# Side-chain replacements in a minibinder against a STAS/SEC14 protein

The target is a STAS/SEC14 domain-containing protein from Pseudomonadaceae.

Target sequence: MLTSIPFADDRVVGFRIEGKITTDVLDQAIVLIEVALQKHEKIRMYVEMPSFDGISVEAFYKDMKFGLSHWGRFEREAVVTDRHWMEKMASLADKLFSSIDVRVFPSDQTDAARDWVQAS

Starting binder sequence: MAPYAQTPEALRRMLEIVVRQPEDQELFLRHARFFVRRLRRRAGESEEVREILEAFEEMERTLEALR

Backbone model:
């Protein structure tokens, strides 16, 4: 299930995603991201994942395809989750894909995540 | 782009799909070439970087062969 999280800074596209990430969930996110991409050359993402029940193979492929199709259009991504393996993956992403800064925040640090993604 | 998308296993699963999607193959090949060039300069930094490089090299080779 996907819920939009509004930000006064319209460079930031926010979502709350609960449960399994399906193609339907990803399609909803893409619509909102594309609106922001029409307004800004580079955007930022804020994603809360309070639960993560996996991602379907189809959704995984679509997410990667979308990210590659818009390479260079994402400057920051804050992920709020308590899943420790995501911190490791964010560190690798930062080393490999220097065009985007990805950080993971625990669920009790949402204020820090929101501050960071909106910072200059 | 979720953090789970950057593991060597994730890249290999993605390759299994893209080989069946001819319209996407040029996009993935172009980026695999780009990342191979960048990661080769950094291959000595860690085993994780080397493993990711190997996954992109496999993607490049496989998609080149399909052209």
């Amino acid at each position: 299930m996907l819920t939009s999280i509004p930000f006064a800074d319209d460079r930031v596209v926010g979502f709350r995603i609960e449960g399994k990430i399906t193609t339907d969930v990803l399609d909803q996110a893409i619509v909102l991201i594309e609106v922001a991409l029409q307004k800004h050359e580079k955007i930022r993402m804020y994603v809360e994942m309070p639960s993560f029940d996996g991602i379907s193979v189809e959704a995984f492929y679509k997410d990667m395809k979308f990210g590659l199709s818009h390479w260079g259009r994402f400057e920051r991504e804050a992920v709020v989750t308590d899943r420790h393996w995501m911190e490791k993956m964010a560190s690798l992403a930062d080393k490999l894909f220097s065009s985007i800064d990805v950080r993971v925040f625990p669920s009790d640090q949402t204020d820090a995540a929101r501050d960071w993604v909106q910072a200059s | 782009m979720a953090p789970y998308a950057q593991t060597p296993e994730a890249l290999r699963r993605m390759l299994e799909i893209v080989v069946r999607q001819p319209e996407d193959q040029e996009l993935f090949l172009r980026h695999a070439r780009f990342f191979v060039r960048r990661l080769r300069r950094r291959a000595g930094e860690s085993e994780e970087v080397r493993e990711i490089l190997e996954a992109f090299e496999e993607m490049e080779r496989t998609l080149e062969a399909l052209r």

All structures and binding effects here are model predictions, so experiments might show something different.

## 1. R13->Y + F56->L

In the starting binder, R13 on helix 1 has no lasting target contact, and F56 on helix 3 only grazes target F97. This variant should bind far less tightly than the start. The model cannot place it reliably, so no contacts explain the loss, and either replacement could be responsible.

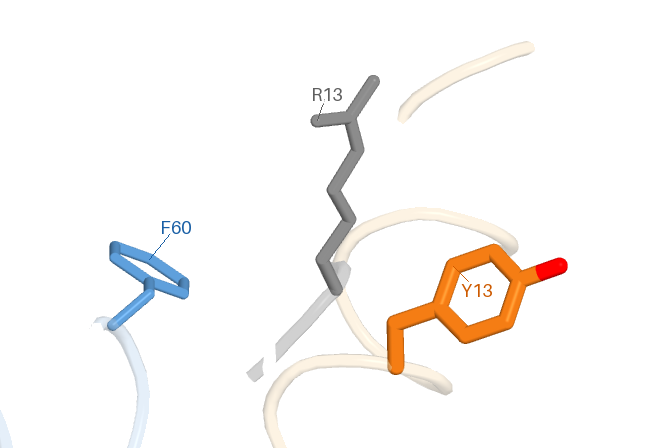
R13->Y overlaid on the earlier pose near target F60, with the old side chain gray, the new one orange and target residues blue. Dashes in these pictures mark polar contacts in a single prediction; a bond that most other predictions lack is treated as absent in the text.

## 2. Y4->R

Y4, in the binder's N-terminal loop, rests against target F52, I55 and F60. Here is what the replacement does in the model: it sharply lowers affinity relative to the start. No dependable pose emerges. This particular patch is nonpolar, and probably offers a charged arginine little in return for leaving water.

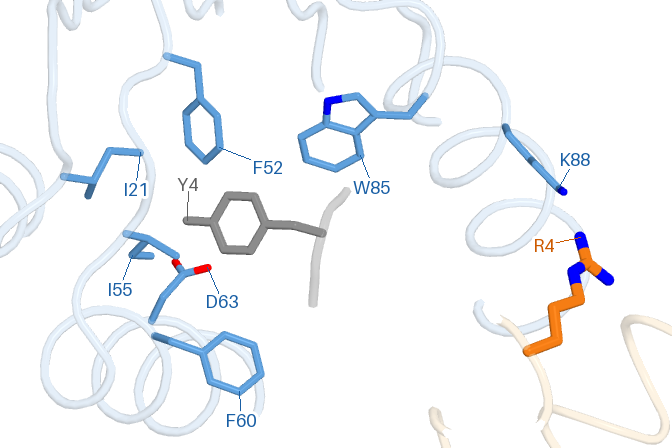
Y4->R overlaid on the earlier pose, with target residues including F52, I55 and F60.

## 3. E48->Y + V49->M

On binder helix 3, E48 forms a salt bridge with target K88, while V49 has no regular partner. By the model's reckoning, this variant is about as good a binder as the start, which stays in place.

Y48 meets target L92, M49 reaches target K95 and L96, and binder A5 settles against target F60. The added packing may roughly offset the lost salt bridge.

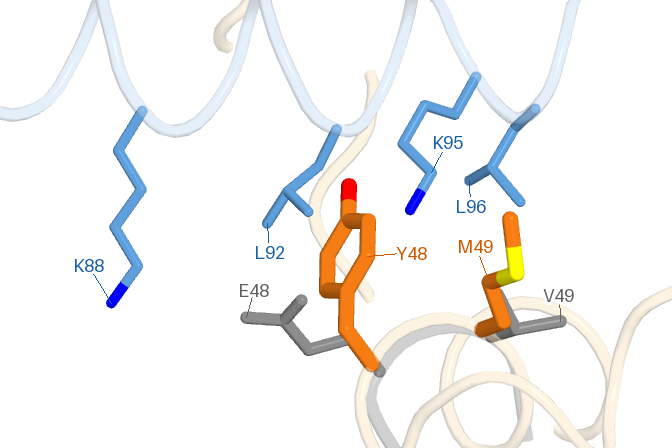
E48->Y + V49->M with target K88, L92, K95 and L96.

## 4. A10->L + M14->V

On binder helix 1, A10 touches target F60, and M14 spans target F60, Y61 and M64. The predicted effect on binding is strongly negative compared with the start, and the pose becomes uncertain. A short, branched valine may lack methionine's reach, but this candidate alone cannot separate the two replacements.

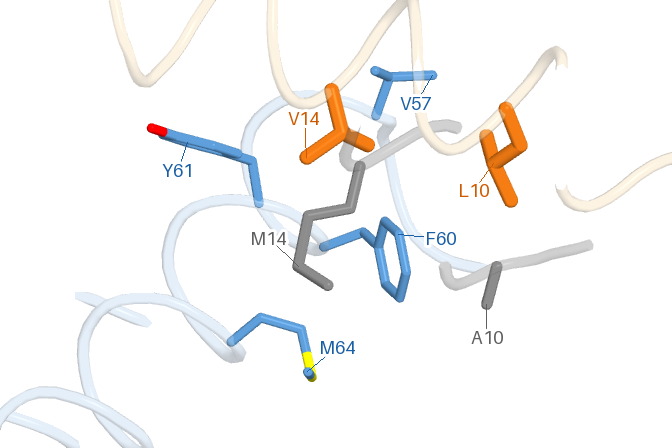
A10->L + M14->V overlaid on the earlier pose, with target V57, F60, Y61 and M64.

## 5. A5->F + E45->R

Binder loop residue A5 only brushes target F60, and E45 on helix 2 makes no consistent contact. This variant should bind more tightly than the start, and both replacements carry forward in the best design so far.

F5 lies among target I21, F52, I55, F60, W85 and M86, taking over the patch that held binder Y4. That tyrosine now sits near target E77, V79 and M89, and binder M1 and P3 gain packing too. R45 stays unengaged, so burial of the new ring is the likelier cause, although it is not tested alone.

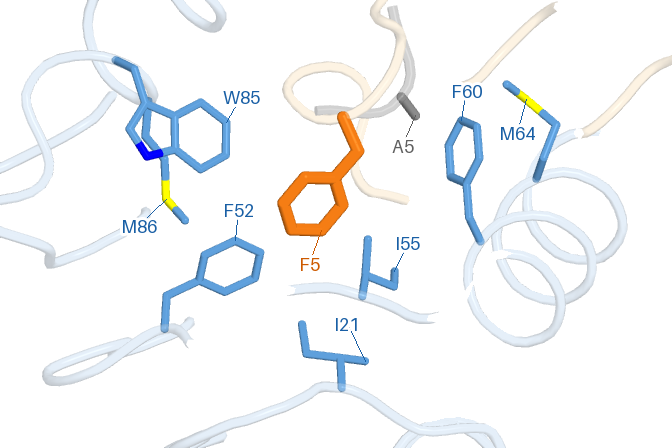
A5->F with target residues including I21, F52, I55 and F60.

## 6. F28->H + R38->M

On binder helix 2, F28 lies against target Y61, M64, K65 and L68, while R38 hydrogen-bonds to target S98. Here is what the pair does: it drops predicted affinity far below that of the best design so far.

No convincing complex results. Histidine is smaller and more polar than phenylalanine, and methionine lacks arginine's hydrogen-bond donors, so either change could be costly.

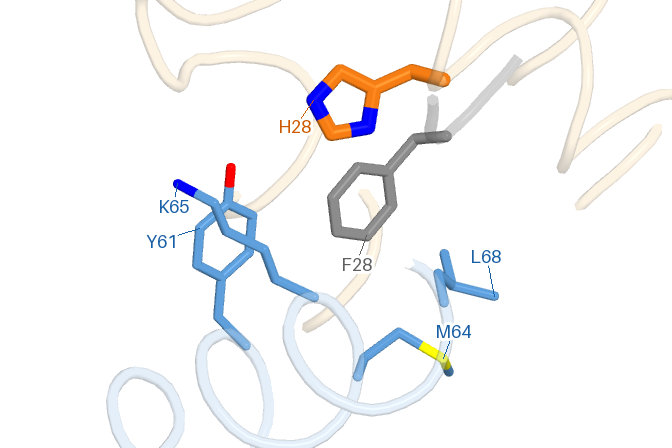
F28->H overlaid on the earlier pose, with target Y61, M64, K65 and L68.

## 7. Y4->F + F5->L

Binder Y4 hydrogen-bonds to target E77 and touches target M49, V79, M89 and V102. Binder F5 fills the patch around target F52, I55 and F60. By the model's reckoning, this variant is a much weaker binder than the best design so far.

Its placement is unreliable, leaving the cause open. Position 4 loses a hydroxyl and position 5 an aromatic ring, whose broad surface leucine may not match.

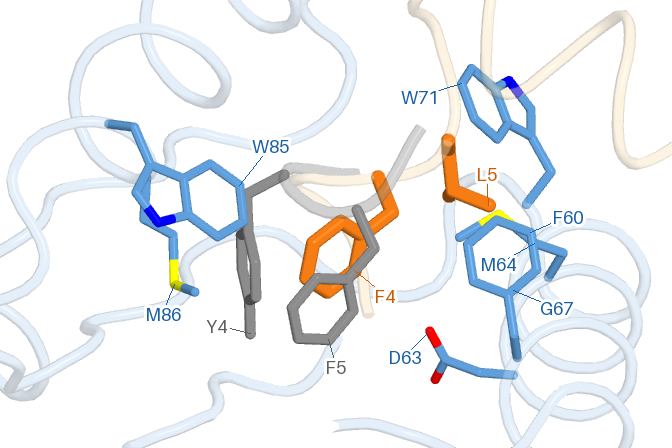
Y4->F + F5->L with target residues including F60, M64, W71 and W85.

## 8. Y4->L + F35->M

Binder Y4 again starts between target E77 and a nonpolar pocket, while F35 on helix 2 leans on target W71 and F97. The computed effect on binding is positive, and the candidate becomes the best design so far with both replacements.

L4 nestles against target V79, M89 and V102 without the hydrogen bond, and M35 only skims target L96 and F97. The binder loop also adjusts: M1 trades target F74 for I21, and A2 gains target M64. A smaller residue at position 4 may let the loop sit better, but the contacts give no clear explanation, and neither replacement is isolated.

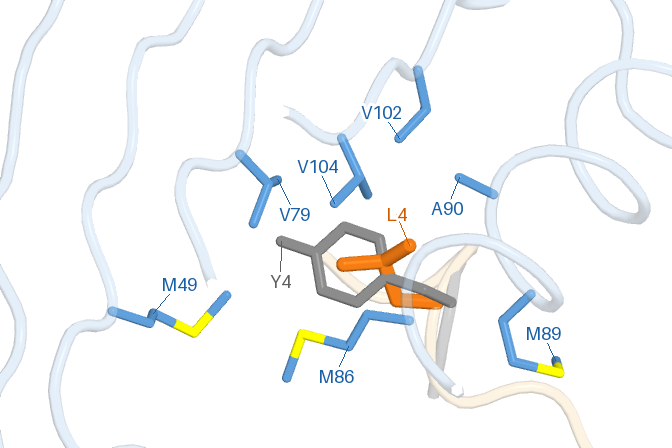
Y4->L with target residues including V79, M89 and V102.

## 9. Q6->M + F28->Y

Binder loop residue Q6 touches target F60 and F97, and binder F28 covers target Y61, M64, K65 and L68. This variant should bind about as well as the best design so far, and is not kept.

M6 turns to target M64 and M89. Y28 hydrogen-bonds to the backbone of target Y61 and K65 but leaves L68, while binder L4 loses target M89 and V102. Gains and losses plausibly cancel.

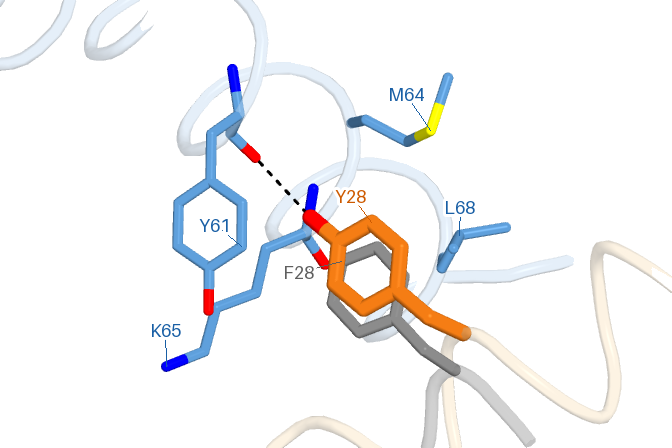
F28->Y with target Y61, M64, K65 and L68.

## 10. H31->M + R38->M

On binder helix 2, H31 touches target L68, and R38 hydrogen-bonds to target S98 and the backbone of target L96. Here is what the pair does to the best design so far: it greatly lowers modelled affinity.

M31 adds contact with target M64, but M38 disengages and binder F28 loses target L68. Both candidates containing R38->M fare badly, which suggests that arginine's hydrogen bonds matter, though each carries a second replacement.

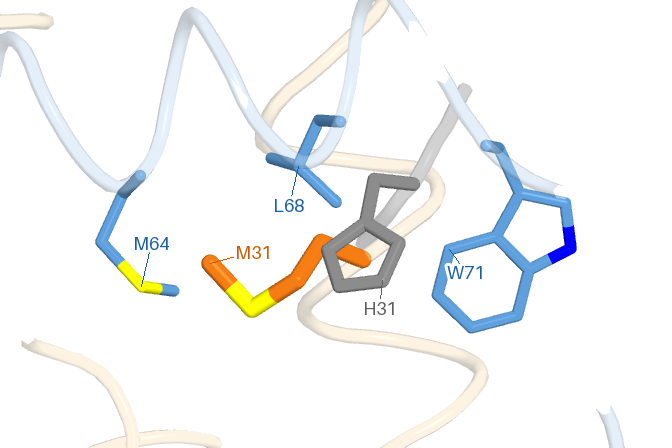
H31->M with target M64, L68 and W71.

## 11. L4->F + F28->Y

Binder L4 contacts target V79, M89 and V102, and binder F28 contacts target Y61, M64, K65 and L68. By the model's reckoning, this variant is a weaker binder than the best design so far.

F4 leaves target M89 and extends to M86, A90 and V104, while binder M1 loses target I21. Y28 keeps the old packing and adds hydrogen bonds to the target backbone. Since Y28 appears tolerated in candidate 9, suspicion falls on F4, whose bulk may displace the loop. Touching more of the target need not improve predicted binding.

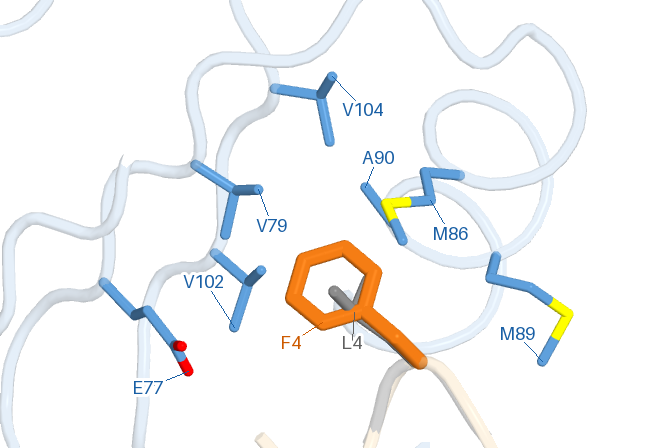
L4->F with target residues including V79, M86, A90, V102 and V104.

## 12. F5->V + R38->L

Binder F5 rests on target F52, I55 and F60, while binder R38 hydrogen-bonds to target L96 and S98. The expected effect on binding is strongly negative against the best design so far.

V5 makes only glancing contact with target F60 and M89, as L38 does with target L96. Binder L4 also slips from target V79 and V102. The pair probably removes both a nonpolar anchor and a polar one, and their shares of the loss are unknown.

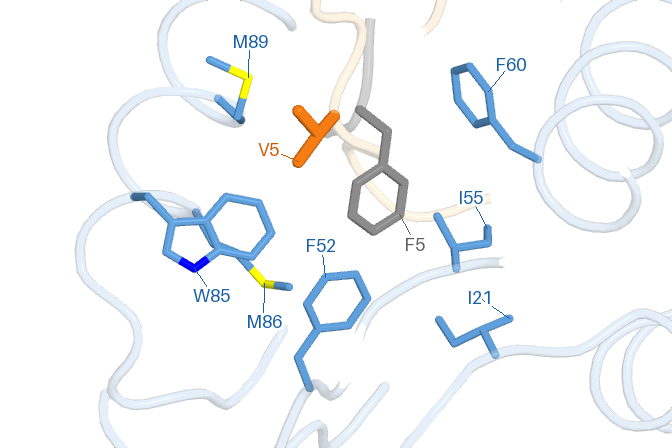
F5->V with target residues including F52, I55, F60 and M89.

## 13. F5->Y + I17->V

Binder F5 occupies the same nonpolar patch, and I17 on helix 1 meets target V57 and Y61. This variant should bind much less tightly than the best design so far.

Y5 keeps target F52 but exchanges I55 and F60 for W85, and V17 retains only target Y61. The backbone hydrogen bond of binder A2 moves from target D63 to E77. The added hydroxyl may push the loop aside, although the shorter valine could also contribute.

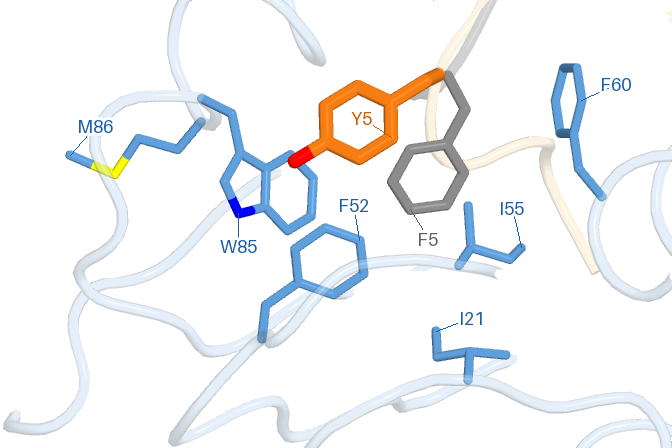
F5->Y with target residues including F52, I55, F60 and W85.

## 14. F28->E + V49->W

Binder F28 sits on the target helix bearing Y61, M64, K65 and L68, while binder V49 lacks a stable contact. Here is what the pair does to the best design so far: it severely reduces predicted affinity.

The model finds no trustworthy pose. Glutamate probably cannot replace the ring's packing, even with target K65 nearby, but the bulky tryptophan cannot be excluded as a cause.

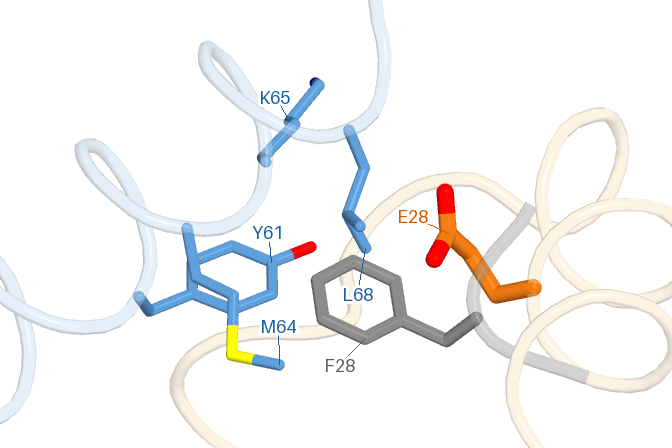
F28->E overlaid on the earlier pose, with target Y61, M64, K65 and L68.

## 15. A10->L

A10 on binder helix 1 touches only target F60. By the model's reckoning, this variant is a stronger binder than the best design so far, and L10 is carried forward.

Leucine keeps target F60 and reaches V57, probably burying nonpolar surface that alanine leaves exposed. Nearby, binder F5 trades target F60 for M49, and binder A2 picks up target F60. Because this replacement stands alone, it earns the credit. It also points to M14->V as the likely problem in candidate 4, although the surrounding design has since changed.

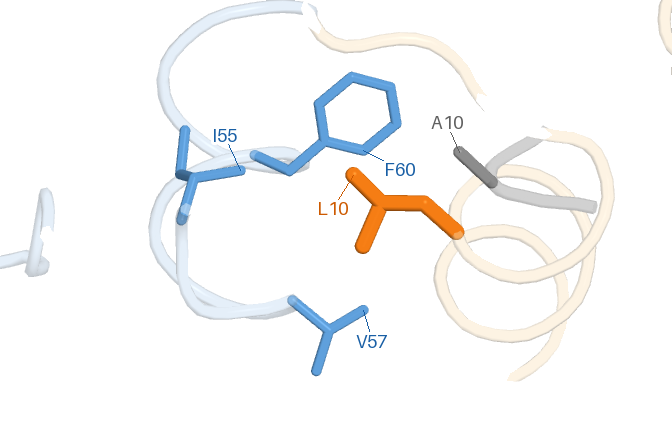
A10->L with target I55, V57 and F60.

## 16. A2->Y + L4->K

In the binder loop, A2 touches target F60, D63 and M64, with a backbone hydrogen bond to D63. L4 contacts target V79, M89, F97 and V102. The predicted effect on binding is positive relative to the best design so far, and both replacements are kept.

Y2 preserves the hydrogen bond and lies against target F60 and M64. K4 forms a salt bridge with target E77 while still touching V79 and M89, and binder M1 gains target M45, G67 and F74. Lysine plausibly suits this site because its carbon chain packs while its tip pairs with an acid, a partner absent from the patch that position 4 faces in candidate 2. Y2 may also contribute.

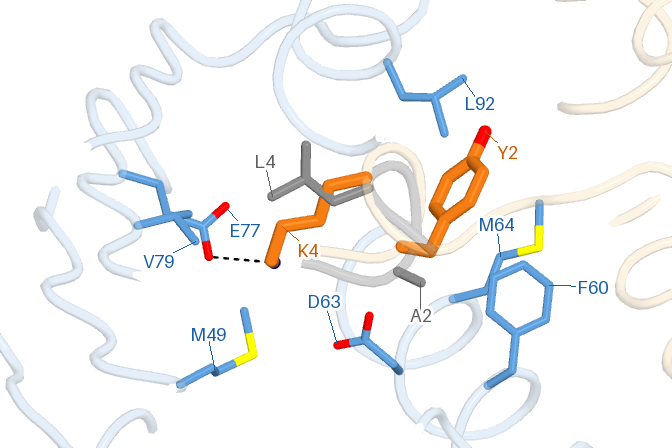
A2->Y + L4->K with target residues including F60, D63, M64, E77 and V79.

## What the predictions favor

Candidate 16 is the best design overall, predicted to bind far better than the start. It carries A2->Y + Y4->K + A5->F + A10->L + F35->M + E45->R.

Final binder sequence: MYPKFQTPELLRRMLEIVVRQPEDQELFLRHARFMVRRLRRRAGRSEEVREILEAFEEMERTLEALR

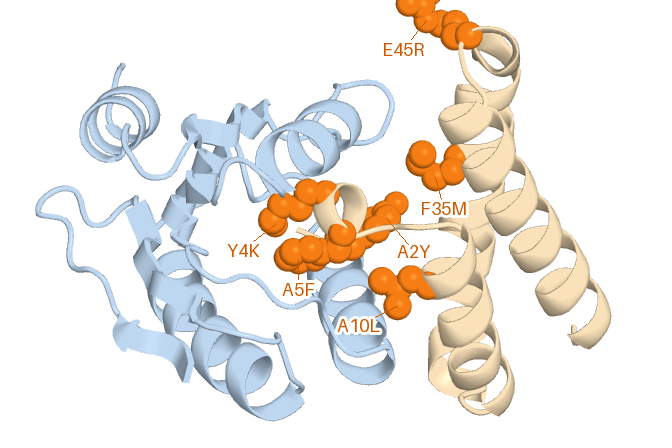
The whole final complex, with the target pale blue, the binder pale orange and side chains that differ from the start as orange spheres.

The predictions favor a largely nonpolar interface with well-placed polar partners. In the binder loop, they favor phenylalanine at position 5 against target F52, I55 and F60, and lysine at 4 within reach of target E77, together with tyrosine at 2. On helix 1, L10, M14 and I17 supply the hydrophobic reach to cover target V57, F60, Y61 and M64.

On binder helix 2, they favor phenylalanine or perhaps tyrosine at 28, and arginine at 38 to hydrogen-bond with the target backbone around L96. Binder D24 pairs with target K65 but is never varied, and M35 and R45 have no separately shown benefit.

The binder changes to avoid, judged mostly from paired replacements, are a smaller or hydroxyl-bearing residue at 5, valine at 14 or 17, histidine or glutamate at 28, and a nonpolar residue at 38. The predictions also disfavor R13->Y + F56->L and, at position 4, phenylalanine or a charge with no partner in reach.